# Mutating a minibinder against leucine-rich repeat-containing protein 51

The target was leucine-rich repeat-containing protein 51 from Polyphaga.

Target sequence: MGKSTEFENVDLNSNERICLDTSLPADYSFQRLTALKAMGVEAARGIRIGSVPERGSTKKKLLTRSLWLNNNKLKNIQNLDAIVESVLEVPAQLSWLDFSFNYIKDIDESILKYTNLKIVYFHGNCISKFSEVIKLRKLKHLKTVTFHGNPISNVPLYRVSIMWMLPQEYVLRNNIENVITTNNIFYPVLK

Starting binder: MDSDDFTPEEKEYYRQVMLIFHQGYMRAERDTDDSEEIYYRVSRYLRRNGYSMEDYEEQMYRPR

Co-folded model of the target and the binder:
Amino acid sequence: MGKSTEFENVDLNSNERICLDTSLPADYSFQRLTALKAMGVEAARGIRIGSVPERGSTKKKLLTRSLWLNNNKLKNIQNLDAIVESVLEVPAQLSWLDFSFNYIKDIDESILKYTNLKIVYFHGNCISKFSEVIKLRKLKHLKTVTFHGNPISNVPLYRVSIMWMLPQEYVLRNNIENVITTNNIFYPVLK
Amino acid sequence: MDSDDFTPEEKEYYRQVMLIFHQGYMRAERDTDDSEEIYYRVSRYLRRNGYSMEDYEEQMYRPR
Repeated sequence: MGKSTEFENVDLNSNERICLDTSLPADYSFQRLTALKAMGVEAARGIRIGSVPERGSTKKKLLTRSLWLNNNKLKNIQNLDAIVESVLEVPAQLSWLDFSFNYIKDIDESILKYTNLKIVYFHGNCISKFSEVIKLRKLKHLKTVTFHGNPISNVPLYRVSIMWMLPQEYVLRNNIENVITTNNIFYPVLK
Repeated sequence: MDSDDFTPEEKEYYRQVMLIFHQGYMRAERDTDDSEEIYYRVSRYLRRNGYSMEDYEEQMYRPR
């Protein structure tokens, strides 16, 4: 006979996987944050009823792969682990991270522990050096990154330089259209 | 975009557009790795919810 404990754990894990694939973002946008810190899940913004991600079995963390920190006053991304570990039920599954419209100048290497990141937005920040951008090469699953509206986006050959530095192995393996789609959908600087 | 410059209505619109885009992307990526198919499905999902890809792009390029 099957045991309820095993099915209960598998069902919760299976349900958690479904939630992770379809859930809403953990939304800490527009909160005037000046530094990253541990946050309560109660501080996540809901747009309307039902717009906050499901909580895990302990009710203390959110079942989502997406963390939105856009439109705050962050000057760096130090202590990223503090907020990720405090709000996400499965931190290792973080895949979408939005830092757009902050005052970030440097990309702290702490972001590199989230190896499942696929989308990272940095547009509307203060990044000026390609030495910061190249740190993201270690994120092997990165499909979309944005840097428009940063000082670096005014440098000649900026788009070509970014494309050369970041997950070129994936882009080349899938074809030129992945690069174009990244720039057409998620990096529309050239439109 | 600085939160001090946005009206409550502008913040809500921004978040709604980005939310619907996010939902469309996550659903499409679950089912395919093809960038053109993802673009098509996200565009269709936005339209079903009363938005367009242009609405999303407008928010992405909104001035600071």

Every structure, gain, loss and tie described here was computed rather than measured.

## Variant 1: S3W

The binder's Ser3, in its N-terminal loop, only grazed target Phe30 and Asn71. The model estimated that S3W diminished binding. The tryptophan lay against target Phe30, Arg32, Asn71 and Asn72 and hydrogen-bonded to the Asn72 backbone. However, binder Arg15 lost its salt bridge to target Asp27, and binder Met26 left target Trp96, which may have outweighed the gain.

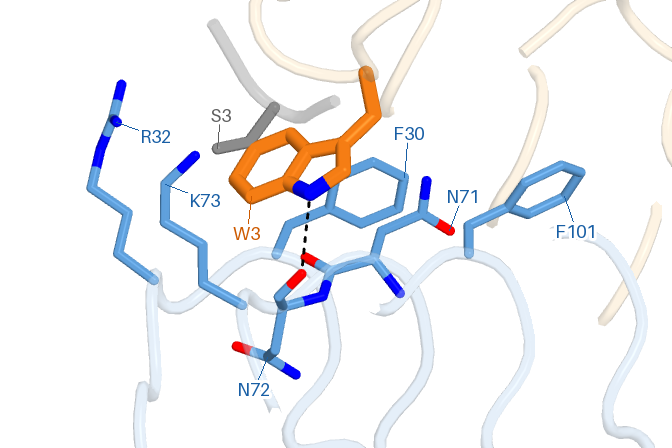
S3W near target Phe30 and Asn72, with the old binder overlaid on the new pose (old side chain gray, new orange, target residues blue). Each close-up shows one of several predicted models, with close polar atoms joined by dashes; only those that persist from model to model count as bonds in the text.

## Variant 2: K11Y, H22R and M60Q

In helix 1, binder Lys11 touched target Phe30, while binder His22 sat among target Leu24, Trp68 and Trp96 and hydrogen-bonded to Ser66. In helix 3, Met60 rested on target Tyr121 and His123. In this variant, the binder's predicted hold was far weaker, and no reliable pose emerged. Arginine may have fitted histidine's snug site poorly, but no mutation was tested alone.

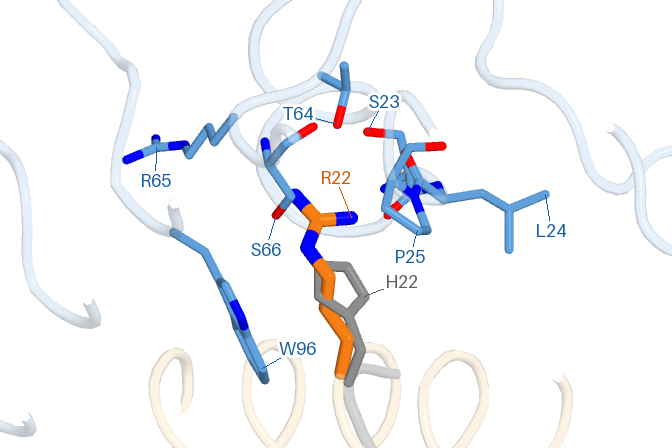
H22R overlaid on the earlier pose, near target Leu24, Ser66 and Trp96.

## Variant 3: F21V

Phe21, in binder helix 1, leaned on target Trp96. If I had to sum up the prediction for F21V, it'd be "much worse". Valine hardly reached the tryptophan and the binder shifted, suggesting that the larger ring had helped seat the helix.

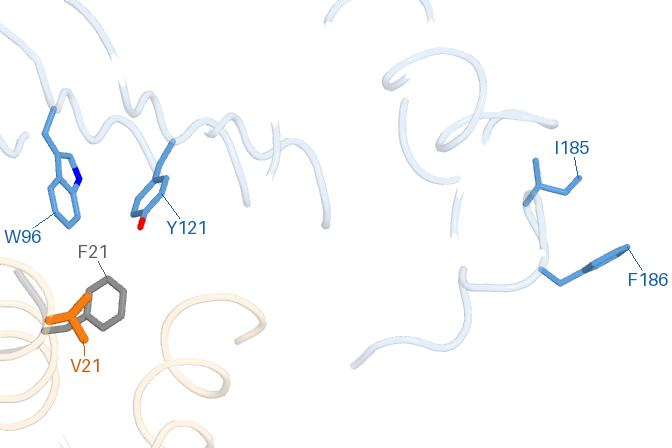
F21V beside target Trp96 and Tyr121.

## Variant 4: Y14F, Y25F and R64P

In binder helix 1, Tyr14 contacted target Phe30, and Tyr25 met target Trp96 and Ile119. The binder's terminal Arg64 touched target Phe101 and hydrogen-bonded to the Gly124 backbone. Against the running best, this trio was predicted to lose heavily on binding. The binder could not be placed confidently, and the cost of removing the hydroxyls could not be separated from that of introducing proline.

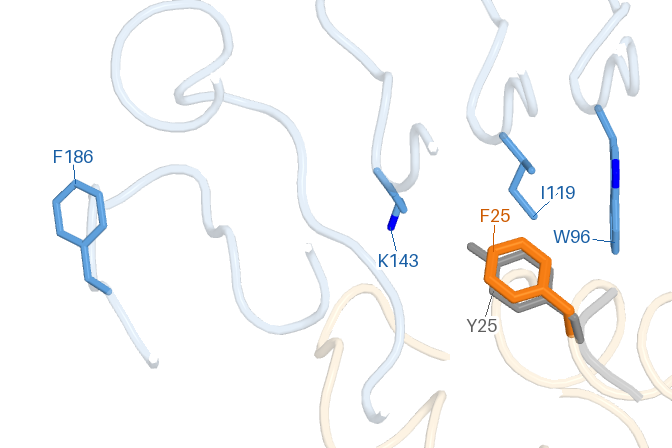
Y25F beside target Trp96 and Ile119.

## Variant 5: M18F

Binder Met18, midway along helix 1, lay against target Trp68. Once M18F was made, the modelled interaction was severely undermined, leaving no dependable pose. A rigid ring probably could not fit where flexible methionine had.

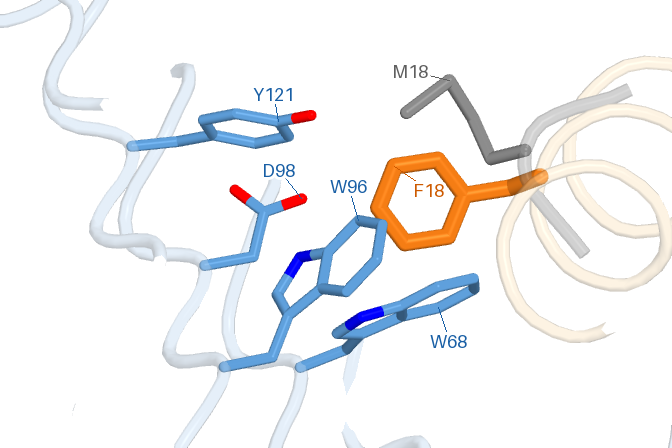
M18F overlaid on the earlier pose, near target Trp68 and Trp96.

## Variant 6: R15F

Arg15, in binder helix 1, formed a salt bridge with target Asp27, hydrogen-bonded to the Arg45 backbone and lay along Arg45 and Ile47. In terms of predicted binding, R15F was a large step backward. No convincing pose was found. Losing the charge pair and hydrogen bond plausibly cost more than was gained by easing repulsion from target Arg45.

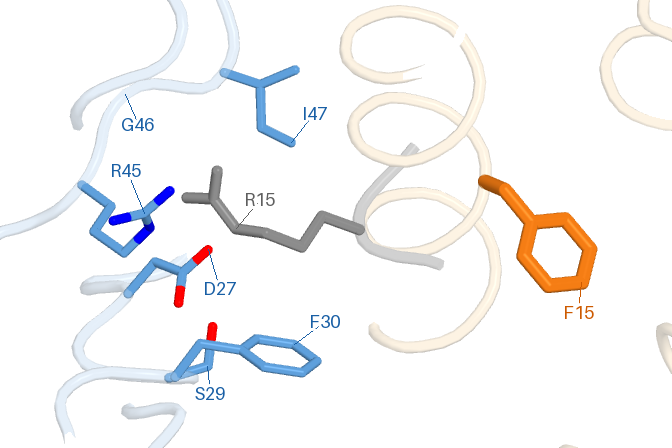
R15F overlaid on the earlier pose, near target Asp27, Arg45 and Ile47.

## Variant 7: M60F

Besides touching target Tyr121 and His123, binder Met60 hydrogen-bonded through its backbone to target His148. The model estimated that M60F reduced binding. Phenylalanine kept those contacts and reached target Thr146, but the binder moved and its Tyr61 came off target His148. The extra bulk may have displaced helix 3.

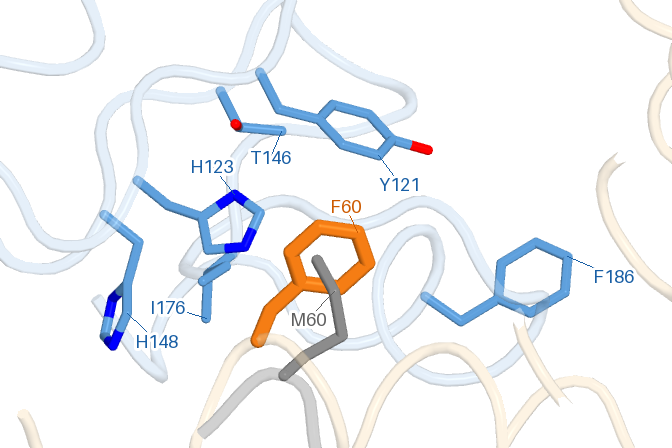
M60F among target Tyr121, His123, Thr146 and His148.

## Variant 8: Y61F

Binder Tyr61, in helix 3, rested against target His148. In the Y61F variant, the computed hold on the target was stronger, making this the running best. The ring still met His148, so the contacts did not explain the gain. Possibly the hydroxyl had been costly to shield from water.

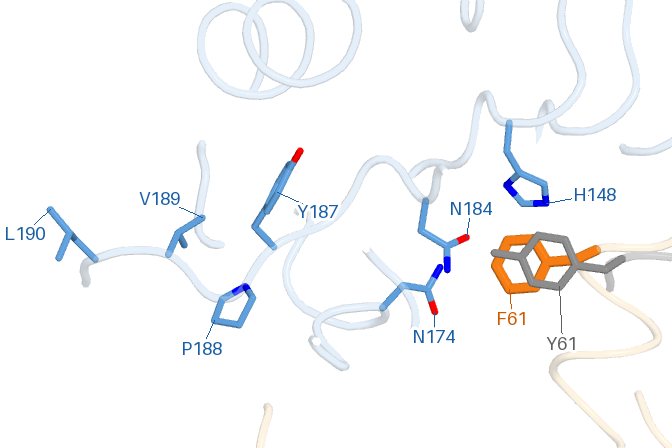
Y61F beside target His148 and Tyr187.

## Variant 9: R64D

In the Y61F design, binder Arg64 lay against target Tyr103 and hydrogen-bonded to the backbones of Asn102 and Gly124. Against the running best, R64D was expected to lose badly on binding, and it gave no trustworthy pose. Short, negative aspartate cannot donate hydrogen bonds to backbone carbonyls as arginine does, a likely reason for the drop.

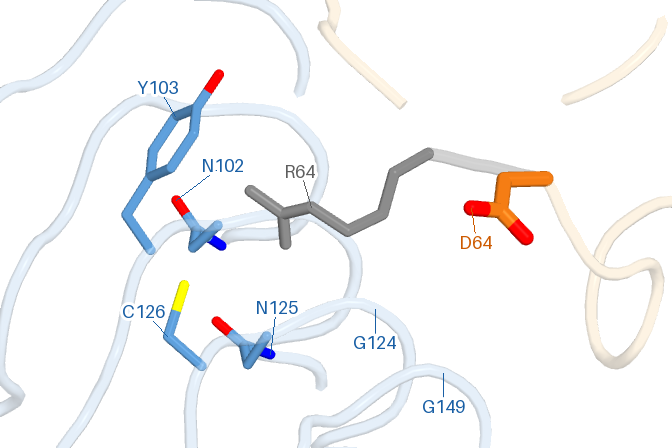
R64D overlaid on the earlier pose, near target Asn102, Tyr103 and Gly124.

## Variant 10: Y39L

Tyr39, in binder helix 2, just brushed target Arg173. With Y39L made, the predicted interaction was roughly preserved, and the mutation was not kept. Leucine had no lasting target contact, while the backbone of binder Asp33 gained a hydrogen bond to target Lys143. The tyrosine apparently contributed little.

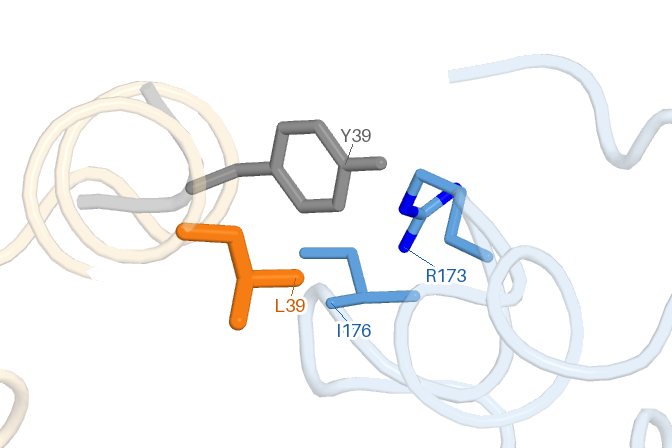
Y39L near target Arg173 and Ile176.

## Variant 11: Q23I

Gln23, in binder helix 1, touched target Leu24. In a word, the prediction for Q23I was neutral, so glutamine stayed. The pose shifted, but isoleucine still met Leu24, suggesting that either side chain offered enough nonpolar surface.

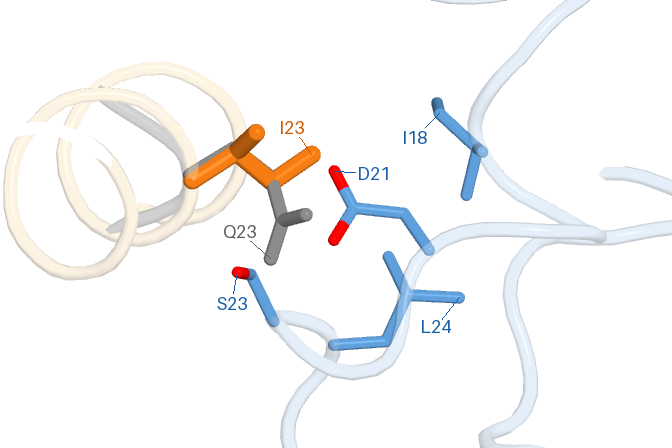
Q23I near target Leu24, with the old binder overlaid on the new pose.

## Variant 12: Y14D

The ring of binder Tyr14 lay against target Phe30. For modelled binding, Y14D was a major step back from the running best. Aspartate only skimmed target Phe30 and Asn70, although binder Arg30 gained contact with target Thr22. Replacing aromatic packing with a charge beside a hydrophobic ring was the probable cost.

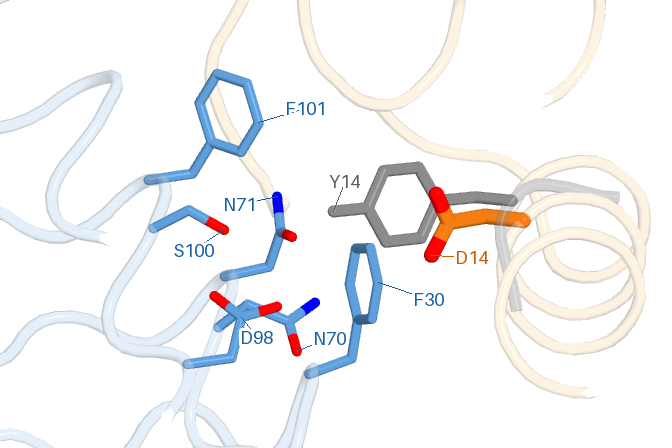
Y14D near target Phe30, Asn70 and Phe101.

## Variant 13: S3W, D31E and Y40R

In the running best, binder Ser3 (loop), Asp31 (helix 1) and Tyr40 (helix 2) had no persistent target contacts. The model estimated that these mutations together boosted binding, and they joined Y61F in the running best. None of the new residues engaged the target steadily either, so the contacts left the gain unexplained. S3W had hurt when made alone in the starting design, and its share here was unknown.

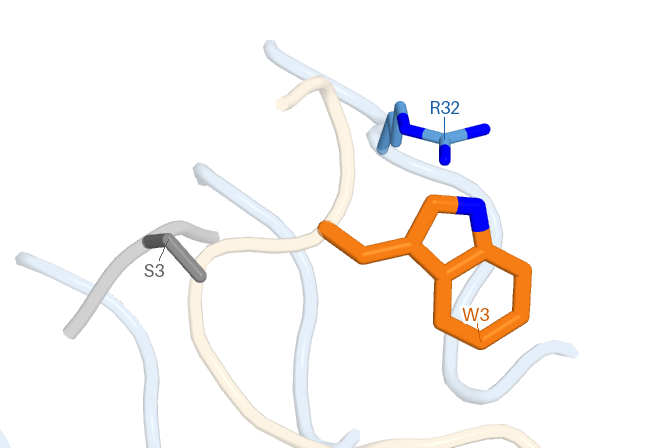
S3W near target Arg32, with the old binder overlaid on the new pose.

## Variant 14: R30E

Binder Arg30, late in helix 1, lightly touched target Asp21 and Thr22. In the R30E variant, the predicted hold was about unchanged, and arginine was retained. Glutamate grazed Thr22, binder His22 gained packing and a hydrogen bond with target Ser23, and binder Glu29 lost its salt bridge to target Lys143. These changes may have offset each other.

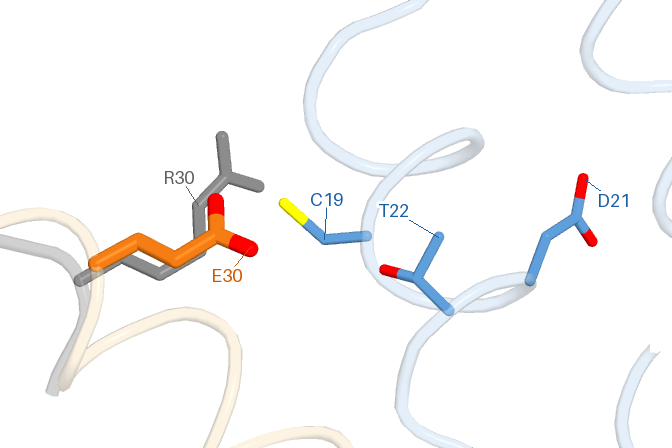
R30E near target Asp21 and Thr22.

## Variant 15: F6W

Phe6, in the binder's N-terminal loop, sat against target Phe30. My one-word summary of the prediction for F6W would be "better", and it was kept. Tryptophan stayed on Phe30, while hydrogen bonds appeared from binder Asp2 to target Tyr103 and from binder Trp3 to the backbones of target Asn72 and Phe101. The larger ring may have settled the whole loop against the target.

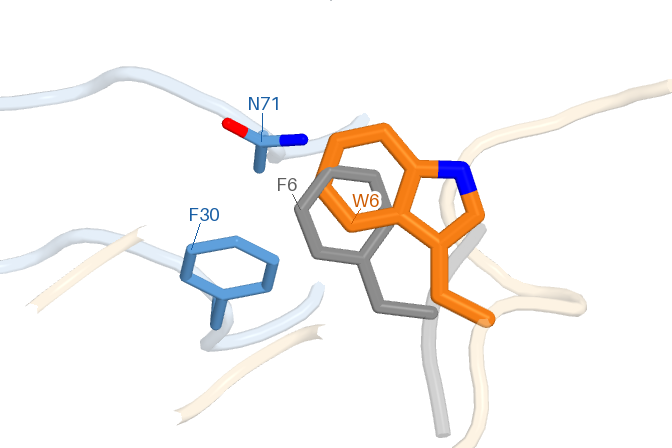
F6W beside target Phe30 and Asn71.

## The final design and what the target wants

The overall best carried S3W, F6W, D31E, Y40R and Y61F. It was predicted to bind far better than the start, with a confidently modelled interface.

Final sequence: MDWDDWTPEEKEYYRQVMLIFHQGYMRAERETDDSEEIYRRVSRYLRRNGYSMEDYEEQMFRPR

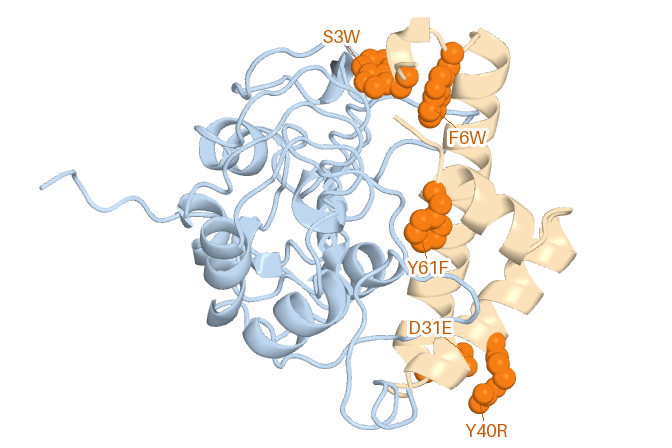
The final complex, with the target pale blue, the binder pale orange and side chains that differ from the start as orange spheres.

The predictions favored keeping the binder's helix 1 face intact: aromatic Tyr14 on target Phe30, positive Arg15 at target Asp27, flexible Met18 on target Trp68 and bulky Phe21 on target Trp96. Binder His22 and Tyr25 also lined this face, though neither was mutated alone.

Near the binder's ends, they favored tryptophan at position 6 against target Phe30, methionine at 60 against target Tyr121 and His123, phenylalanine at 61 against target His148, and arginine at 64 to hydrogen-bond with the target backbone. Binder positions 23, 30 and 39 tolerated the substitutions tried.

They disfavored shrinking the binder's rings at 14 and 21, putting phenylalanine at 15, 18 or 60, and making 64 acidic. Extra contacts at a mutated residue were a poor guide when established ones disappeared elsewhere.